User: The target is a DUF222 domain-containing protein from Nocardia mangyaensis, possibly just one domain of it.

Target sequence: MLRSAPEQHAATVAGQLRLGSGFATAERPDIIERLSSLDNALAAFLSDAVELELSMKDRDRPGQATTLQCWLTGWPRLVSTSSHQALTASLVEVRDDLRRQLDDVKSRNAPQRNRQTL

Starting nanobody: QVQLQESGGGLVQAGDSLRLSCTTSGSISSILNVGWFRQAPGEEREFGASISREGLINYADSVKGRFTISRDNAKNTVYLQMNSLKAEDTAVYYCAAIGKGASRRSQRYDYWGQGTQVTVSS

The two are predicted to dock like this:
């Protein structure tokens, strides 16, 4: 008998990202594409264990701030913030900062060739 | 739905080692994270260590280097190996779990065992 597919899938930006304040729904595909290099860092986590939220305060005004938050079950929330005024630059900065934080989380858990599978 | 049972506590001497076990039962497929906490008399409950379903491990600074959390999936058991025990490690040790029904934004452990006493004498 074939095993049924697991209910659990690797986390991806497309599957985990919620857009908060500061972004229109129509922007979601472009934002996912710009953040998509995070998929490599997210692949070690299961989709039901990860939530992402991207928000921006004061968009196109002084004090504009972009925030990317990541919740990993059982781990303190990861937060990346950018004060760049250009949208693309702010997305790149929070993306790269979160990737670095995710890599740090994974390295603390004894990276191995034979990873645990659930 | 999820039941947790601690075992392995007892009276030991300073410098000894002890292994605690947390056996999970019930709706075990819904468990996302198992943690160990401890509570000394008159103190608040303190996080010690946790292991996620994916195998991610987190230690409190107070136990890092002396305690090791591990898991045996075949036995549905999470272990806490405690080495170089000190009198200040004396506490009731609790196993706790985060299930699928919990908010991803919350670090709340919704399922708790009854606790096992560890007493370290000088």
């Amino acid at each position: 008998m074939l095993r049924s597919a697991p209910e659990q899938h690797a986390a991806t930006v497309a599957g985990q990202l919620r857009l908060g304040s500061g972004f229109a729904t129509a922007e979601r595909p472009d934002i996912i594409e710009r953040l998509s290099s995070l998929d490599n860092a997210l692949a070690a986590f299961l989709s039901d264990a990860v939530e992402l939220e991207l928000s921006m305060k004061d968009r196109d005004r002084p004090g504009q701030a972009t925030t990317l938050q990541c919740w990993l079950t059982g781990w303190p929330r990861l937060v990346s913030t950018s004060s760049h005024q250009a949208l693309t630059a702010s997305l790149v900065e929070v993306r790269d900062d979160l990737r670095r934080q995710l890599d740090d989380v994974k390295s603390r858990n004894a990276p191995q060739r034979n990873r645990q599978t659930l | 739905q999820v039941q947790l049972q601690e075992s392995g506590g007892g009276l030991v001497q300073a410098g000894d080692s002890l292994r605690l076990s947390c056996t999970t039962s019930g709706s075990i497929s819904s468990i996302l994270n198992v943690g160990w906490f401890r509570q000394a008399p008159g103190e608040e409950r303190e996080f010690g260590a946790s292991i996620s379903r994916e195998g991610l491990i987190n230690y409190a600074d107070s136990v890092k280097g002396r305690f090791t959390i591990s898991r045996d999936n075949a036995k549905n058991t999470v272990y806490l190996q405690m080495n170089s025990l000190k009198a200040e490690d004396t506490a009731v040790y609790y196993c706790a779990a985060i299930g699928k029904g919990a908010s991803r934004r919350s670090q709340r452990y919704d399922y708790w065992g009854q606790g096992t006493q560890v007493t370290v004498s000088s």

Which part of the target is involved?

Advisor: The site is mostly loops: the N-terminal end, the stretch from Ala44 to Ala49, and Thr73 to Pro76. Strands add Val50, Glu51, Glu53, Trp71 and Leu72, and helices add Gln16 and Asn109. Residues are numbered sequentially along each chain, without an antibody numbering scheme. All structures and outcomes here are model predictions, and none has been checked by experiment.

User: What happens with Asn33Val, in the binder's CDR1?

Advisor: The calculation strongly favors it. The starting nanobody has no reliable predicted placement, whereas this candidate settles on the target with Val33 grazing the target's Thr73 and Gly74. So light a contact hardly explains so large a gain. Replacing a polar amide with a hydrophobic, β-branched side chain may also steady the binder's own structure. This becomes the working design, the one a new candidate is built from and compared with.

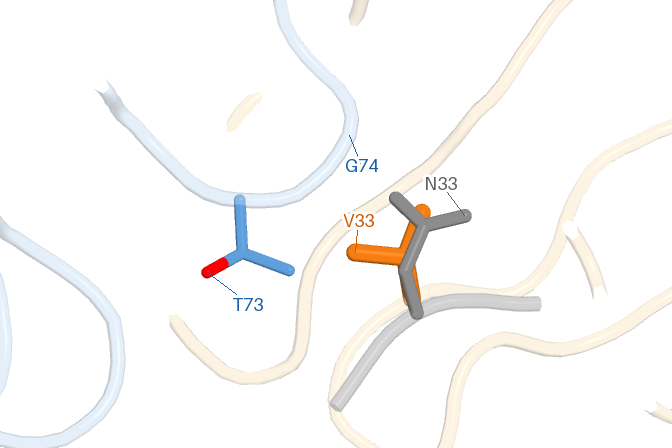
Asn33Val beside the target's Thr73 and Gly74, with the old side chain in gray, the new one in orange and target residues in blue. Here and below, any dashes link polar atoms that lie close in one sampled model; some don't hold up in repeat predictions, and the text doesn't count them.

User: And Ser103Asn, in CDR3?

Advisor: It comes out behind in the prediction. Ser103 brushes the target's Thr73, while Asn103 makes no consistent contact. The binder's Gln107 gains a hydrogen bond to the backbone of target Trp75, but its Arg104 loses a backbone-to-backbone bond with Thr73. The larger side chain may nudge the loop out of position. Serine stays.

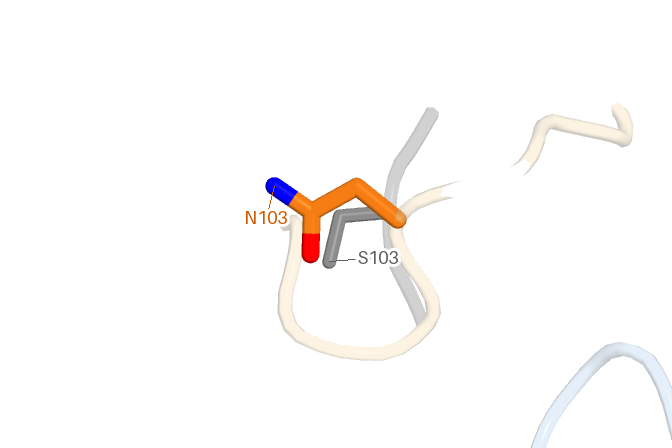
Ser103Asn, with no target residue near enough to be drawn.

User: How does Arg105Leu fare in the same loop?

Advisor: It is far less likely to bind, by the model. The binder's Arg105 lies against the target's Glu51 and Trp71 and forms salt bridges with Glu51 and Glu53. With leucine, no dependable pose emerges. Leucine could pack against a tryptophan but cannot pair with carboxylates, so the lost charge is the probable cause. Arginine is kept.

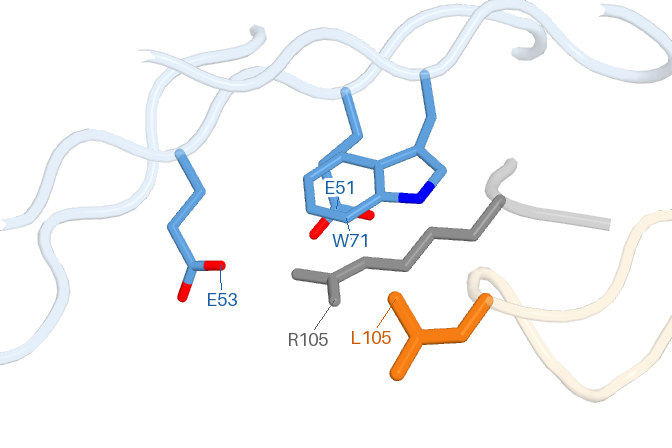
Arg105Leu laid onto the working design's pose, with the target's Glu51, Glu53 and Trp71.

User: What about Leu56Gln, in CDR2?

Advisor: This is heavily disfavored by the calculation. Leu56 rests on a hydrophobic patch made of the target's Phe45, Trp75 and Val105, and with glutamine the placement becomes uncertain. Glutamine is similar in size, but its amide would give up bonds to water for a surface that offers little in return. The substitution is dropped.

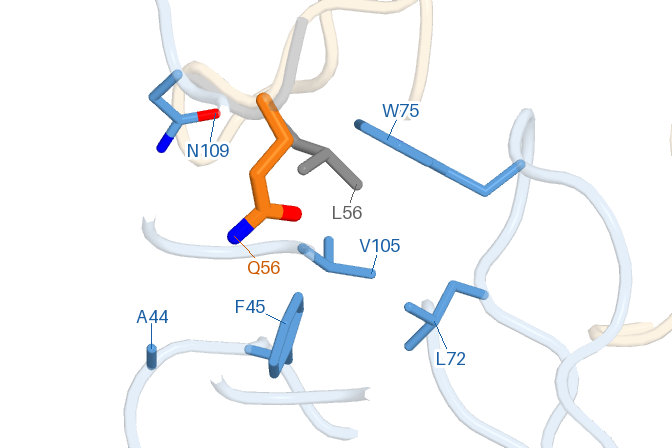
Leu56Gln near the target's Phe45, Trp75, Val105 and Asn109.

User: What does Lys100His do in CDR3?

Advisor: The candidate falls behind in the prediction. Lys100 packs against the target's Gln8, whereas His100 turns to the target's Asp48, touching it and forming a hydrogen bond. A new hydrogen bond is therefore no guarantee of improvement. Lysine's reach or positive charge may be worth more near this acidic loop, though the contacts don't settle it. Lys100 remains.

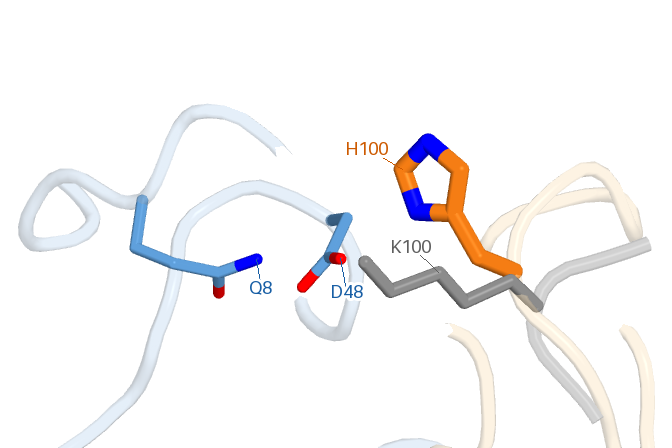
Lys100His with the target's Gln8 and Asp48.

User: Suppose the substitution is Leu56Asp.

Advisor: The model makes it much less likely to bind. Leucine's packing on the target's Phe45, Trp75 and Val105 gives way to an unresolved pose. Burying a short, charged side chain against nonpolar groups is generally costly, which fits this result. Leucine stays.

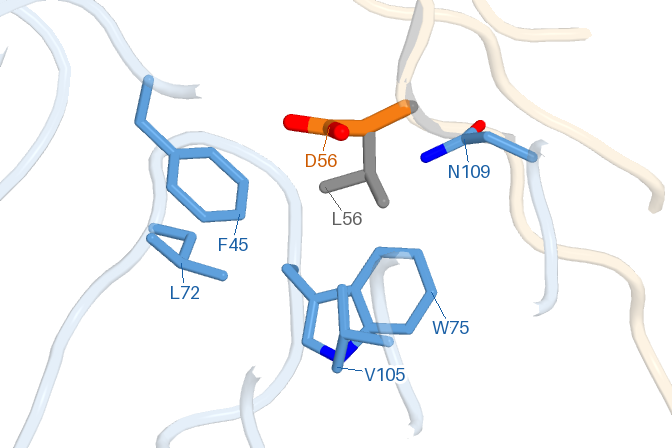
Leu56Asp laid onto the working design's pose, near the target's Phe45, Trp75 and Val105.

User: And Leu56Ala?

Advisor: It also comes out far behind in the prediction, with no trustworthy placement. Alanine brings no polar group to the target's Phe45, Trp75 and Val105, but its methyl can cover little of them. Taken with glutamine and aspartate, this suggests the position needs both hydrophobic character and enough bulk. The working design is unchanged.

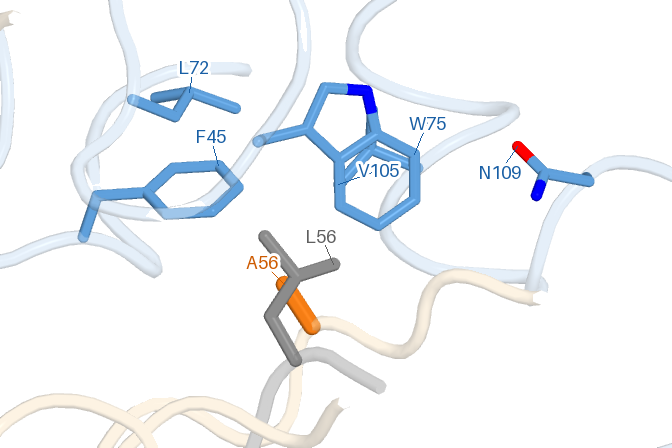
Leu56Ala near the target's Phe45, Leu72, Trp75 and Val105.

User: What comes of Glu54Trp, also in CDR2?

Advisor: The calculation strongly disfavors it. Glu54 lies against the target's Phe45 and Leu46 and hydrogen bonds to the Leu46 backbone. The tryptophan candidate cannot be placed with confidence. Those hydrophobic neighbors might seem to invite an aromatic ring, but tryptophan cannot accept a hydrogen bond as a carboxylate does, and it may be too bulky. Glutamate is retained.

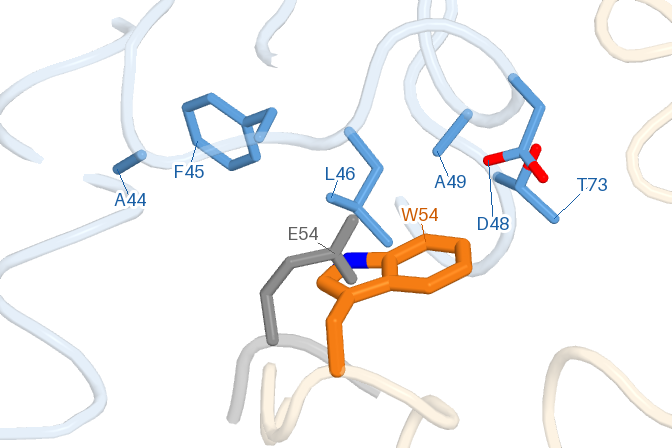
Glu54Trp beside the target's Ala44, Phe45 and Leu46.

User: How about Arg104Leu, in CDR3?

Advisor: It comes out about level in the prediction. Arg104 packs along the target from Asp48 to Glu51, hydrogen bonds to the backbones of Ser47 and Val50, and bonds to Thr73 through its own backbone. Leu104 keeps only the packing on Ala49, Val50 and Glu51.

The pose shifts as well. The binder's Val33 packs on target Gly74, its Lys100 forms a salt bridge with Asp48, and its Gln107 bonds to the Leu72 backbone, while its Ser106 loses a backbone bond with Gly74. Gains and losses may cancel, so even a well-connected residue can be replaceable. With no clear advantage to leucine, Arg104 stays.

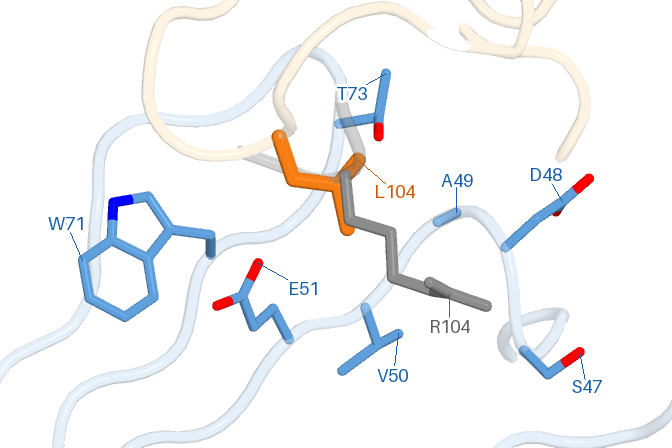
Arg104Leu along the target's Ser47 to Glu51, with Trp71 and Thr73.

User: What is the effect of Leu32Trp, in CDR1?

Advisor: It is less likely to bind, by the model. Leu32 packs against the target's Thr73, and with tryptophan the pose is no longer well defined. The large, rigid indole may not fit the space that leucine occupies. It is not carried forward.

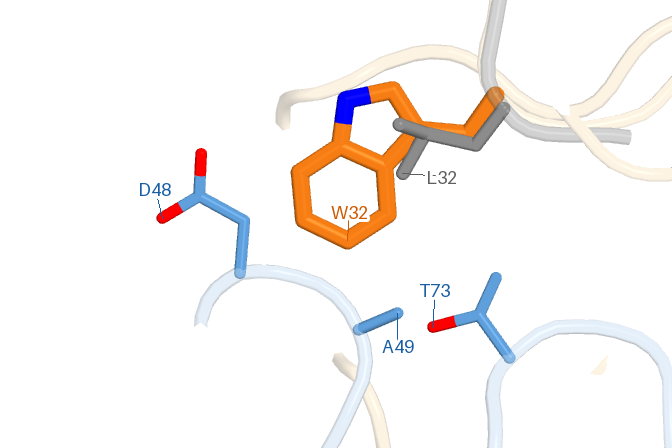
Leu32Trp near the target's Asp48, Ala49 and Thr73.

User: Back in CDR3, what about Gln107Gly?

Advisor: The calculation disfavors it. Gln107 lies on the target's Gly74 and Trp75, and the glycine candidate finds no convincing placement. Removing the side chain gives up that packing and probably makes the loop more flexible. The substitution is set aside.

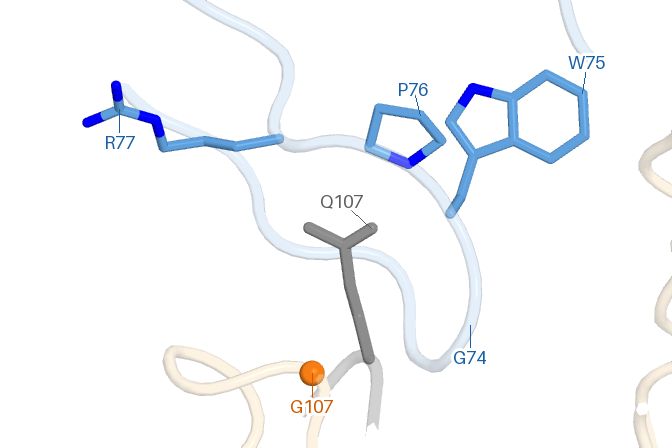
Gln107Gly beside the target's Gly74, Trp75, Pro76 and Arg77.

User: And Gln107Arg?

Advisor: This one comes out ahead in the prediction. Arg107 keeps glutamine's packing on the target's Gly74 and Trp75 and extends it to Pro76. No salt bridge appears, so the benefit plausibly comes from a longer side chain that covers more of the loop while still ending in a polar group. The working design now carries Val33 and Arg107.

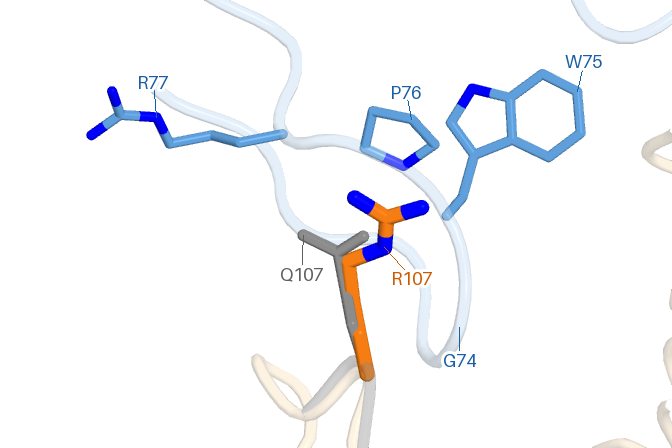
Gln107Arg beside the target's Gly74, Trp75, Pro76 and Arg77.

User: With Arg107 in place, how does Leu56Asp do?

Advisor: It is again strongly disfavored by the calculation. In this working design Leu56 touches the target's Trp75, Val105 and Asn109, and aspartate leaves the pose undetermined. The neighbors differ a little, but they still appear too hydrophobic for a carboxylate. Leucine is kept.

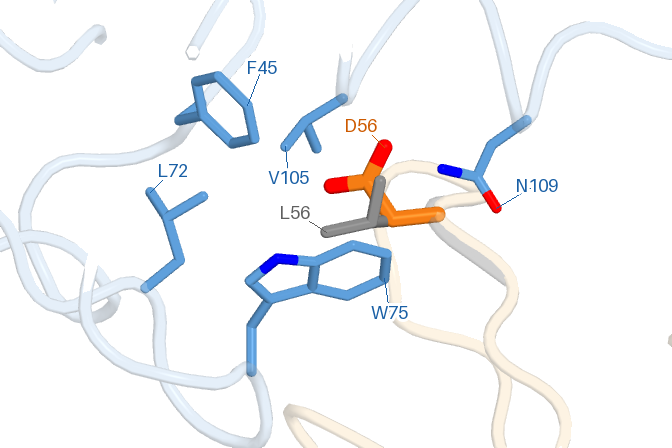
Leu56Asp laid onto the working design's pose, near the target's Trp75, Val105 and Asn109.

User: And Leu56Gln on that same background?

Advisor: The prediction puts it far behind, without a reliable pose. Glutamine could in principle hydrogen bond with the target's Asn109, but that possibility apparently does not make up for leucine's packing on Trp75 and Val105. The preference for Leu56 holds on both backgrounds, and it stays.

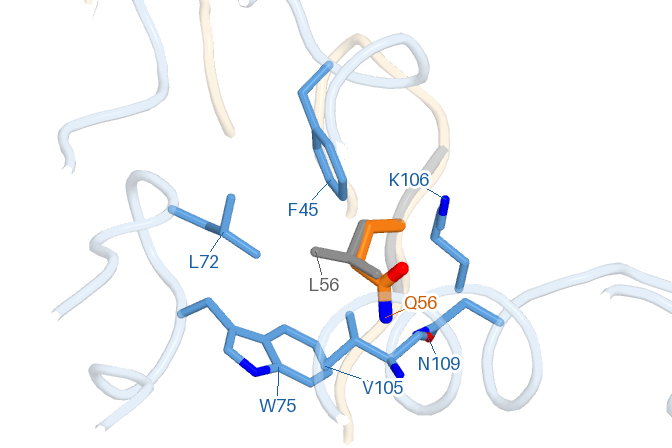
Leu56Gln near the target's Trp75, Val105, Lys106 and Asn109.

User: What happens with Arg107Leu?

Advisor: By the model, it is much less likely to bind. Arg107 spans the target's Gly74, Trp75 and Pro76, while the leucine candidate has no settled position on the target. Hydrophobicity alone does not seem to serve here. The results for glycine, glutamine, arginine and leucine together point to a long side chain with a polar tip. Arg107 remains.

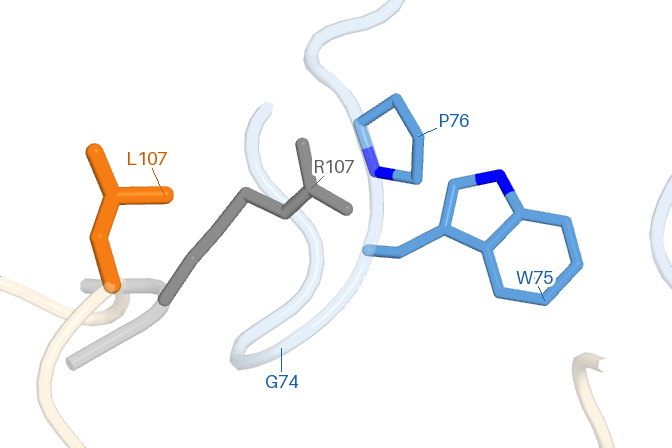
Arg107Leu with the target's Gly74, Trp75 and Pro76.

User: What about Ser29Tyr, in CDR1?

Advisor: It is favored by the calculation. Ser29 has no lasting contact with the target, whereas Tyr29 packs on the target's Arg3, Ser4 and Ala5. The pose shifts, and the binder's Thr24, Ile31 and Val34 come to rest on target Met1. The broad ring may give the N-terminal segment a surface to lie against, although the gain could also come from the wider rearrangement. Tyr29 joins the working design.

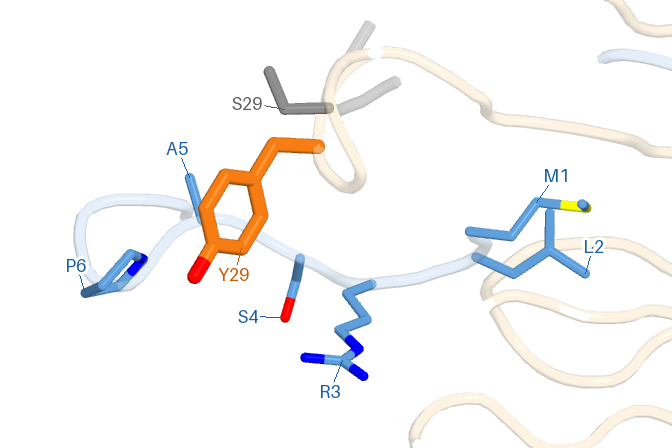
Ser29Tyr alongside the target's N-terminal residues, Met1 to Pro6.

User: How does Gly55Arg fare, in CDR2?

Advisor: The calculation is essentially neutral on it. Glycine and arginine both just skim the target's Asn109, so the long side chain adds no real contact. The pose moves, separating the binder's Thr24 from target Met1 and its Tyr29 from target Arg3 and Ser4. That this costs so little suggests those particular N-terminal contacts are not essential. Gly55 stays.

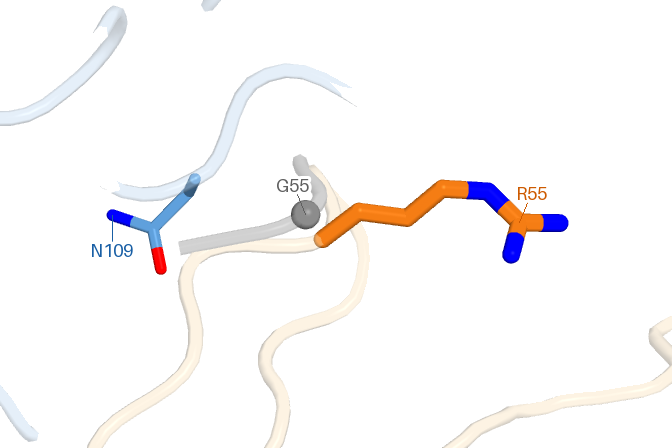
Gly55Arg near the target's Asn109.

User: And Arg105Ala?

Advisor: It comes out far behind in the prediction. Alanine can supply neither the salt bridges to the target's Glu51 and Glu53 nor the reach to Trp71, and no credible pose results. Leucine and alanine differ in size yet fare similarly, which supports the inference that this spot needs a long, positively charged side chain. Arginine is retained.

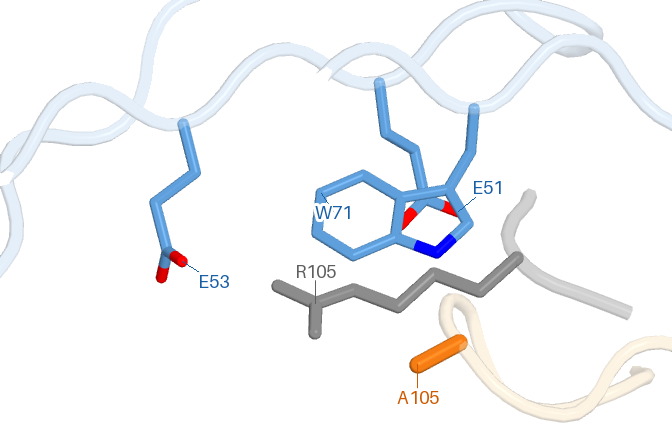
Arg105Ala with the target's Glu51, Glu53 and Trp71.

User: Which design is best overall?

Advisor: The one carrying Asn33Val, Gln107Arg and Ser29Tyr. It is far more likely to bind than the starting nanobody, by the model, and its interface is predicted with confidence.

Final sequence: QVQLQESGGGLVQAGDSLRLSCTTSGSIYSILVVGWFRQAPGEEREFGASISREGLINYADSVKGRFTISRDNAKNTVYLQMNSLKAEDTAVYYCAAIGKGASRRSRRYDYWGQGTQVTVSS

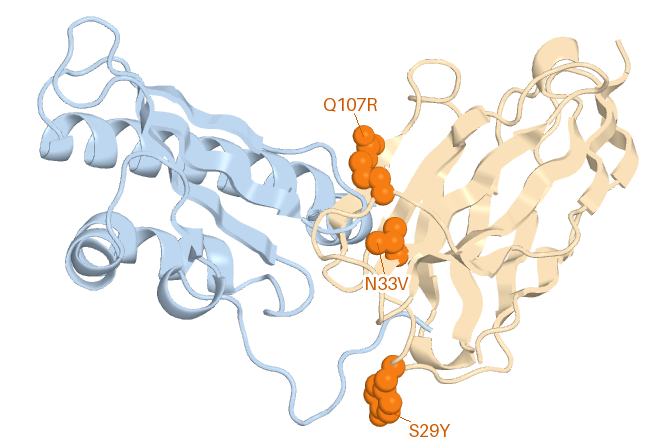
The whole final complex, with the target in pale blue, the binder in pale orange and the side chains that differ from the start as orange spheres.

User: So what does this target want from a binder?

Advisor: In CDR3, the predictions favor a long, positive side chain at 105 to meet the target's Glu51 and Glu53, and a long, polar-tipped one at 107, best arginine among those tried, across target Gly74 to Pro76. In CDR2, they favor leucine's hydrophobic bulk at 56, against target Phe45 and Trp75, and glutamate at 54, bonding to the target's Leu46 backbone. In CDR1, they favor valine at 33 by target Thr73 and tyrosine at 29 by the target's N-terminus. The binder's Arg53 also pairs with target Asp48, and framework residues help hold target Met1 to Arg3, but no substitution tests those positions.

Binder positions 55 and 104 each tolerate the alternative tried. The predictions argue most strongly against leucine or alanine at 105, polar or very small side chains at 56, tryptophan at 54 and leucine at 107. They also disfavor tryptophan at 32, histidine at 100, asparagine at 103 and glycine at 107.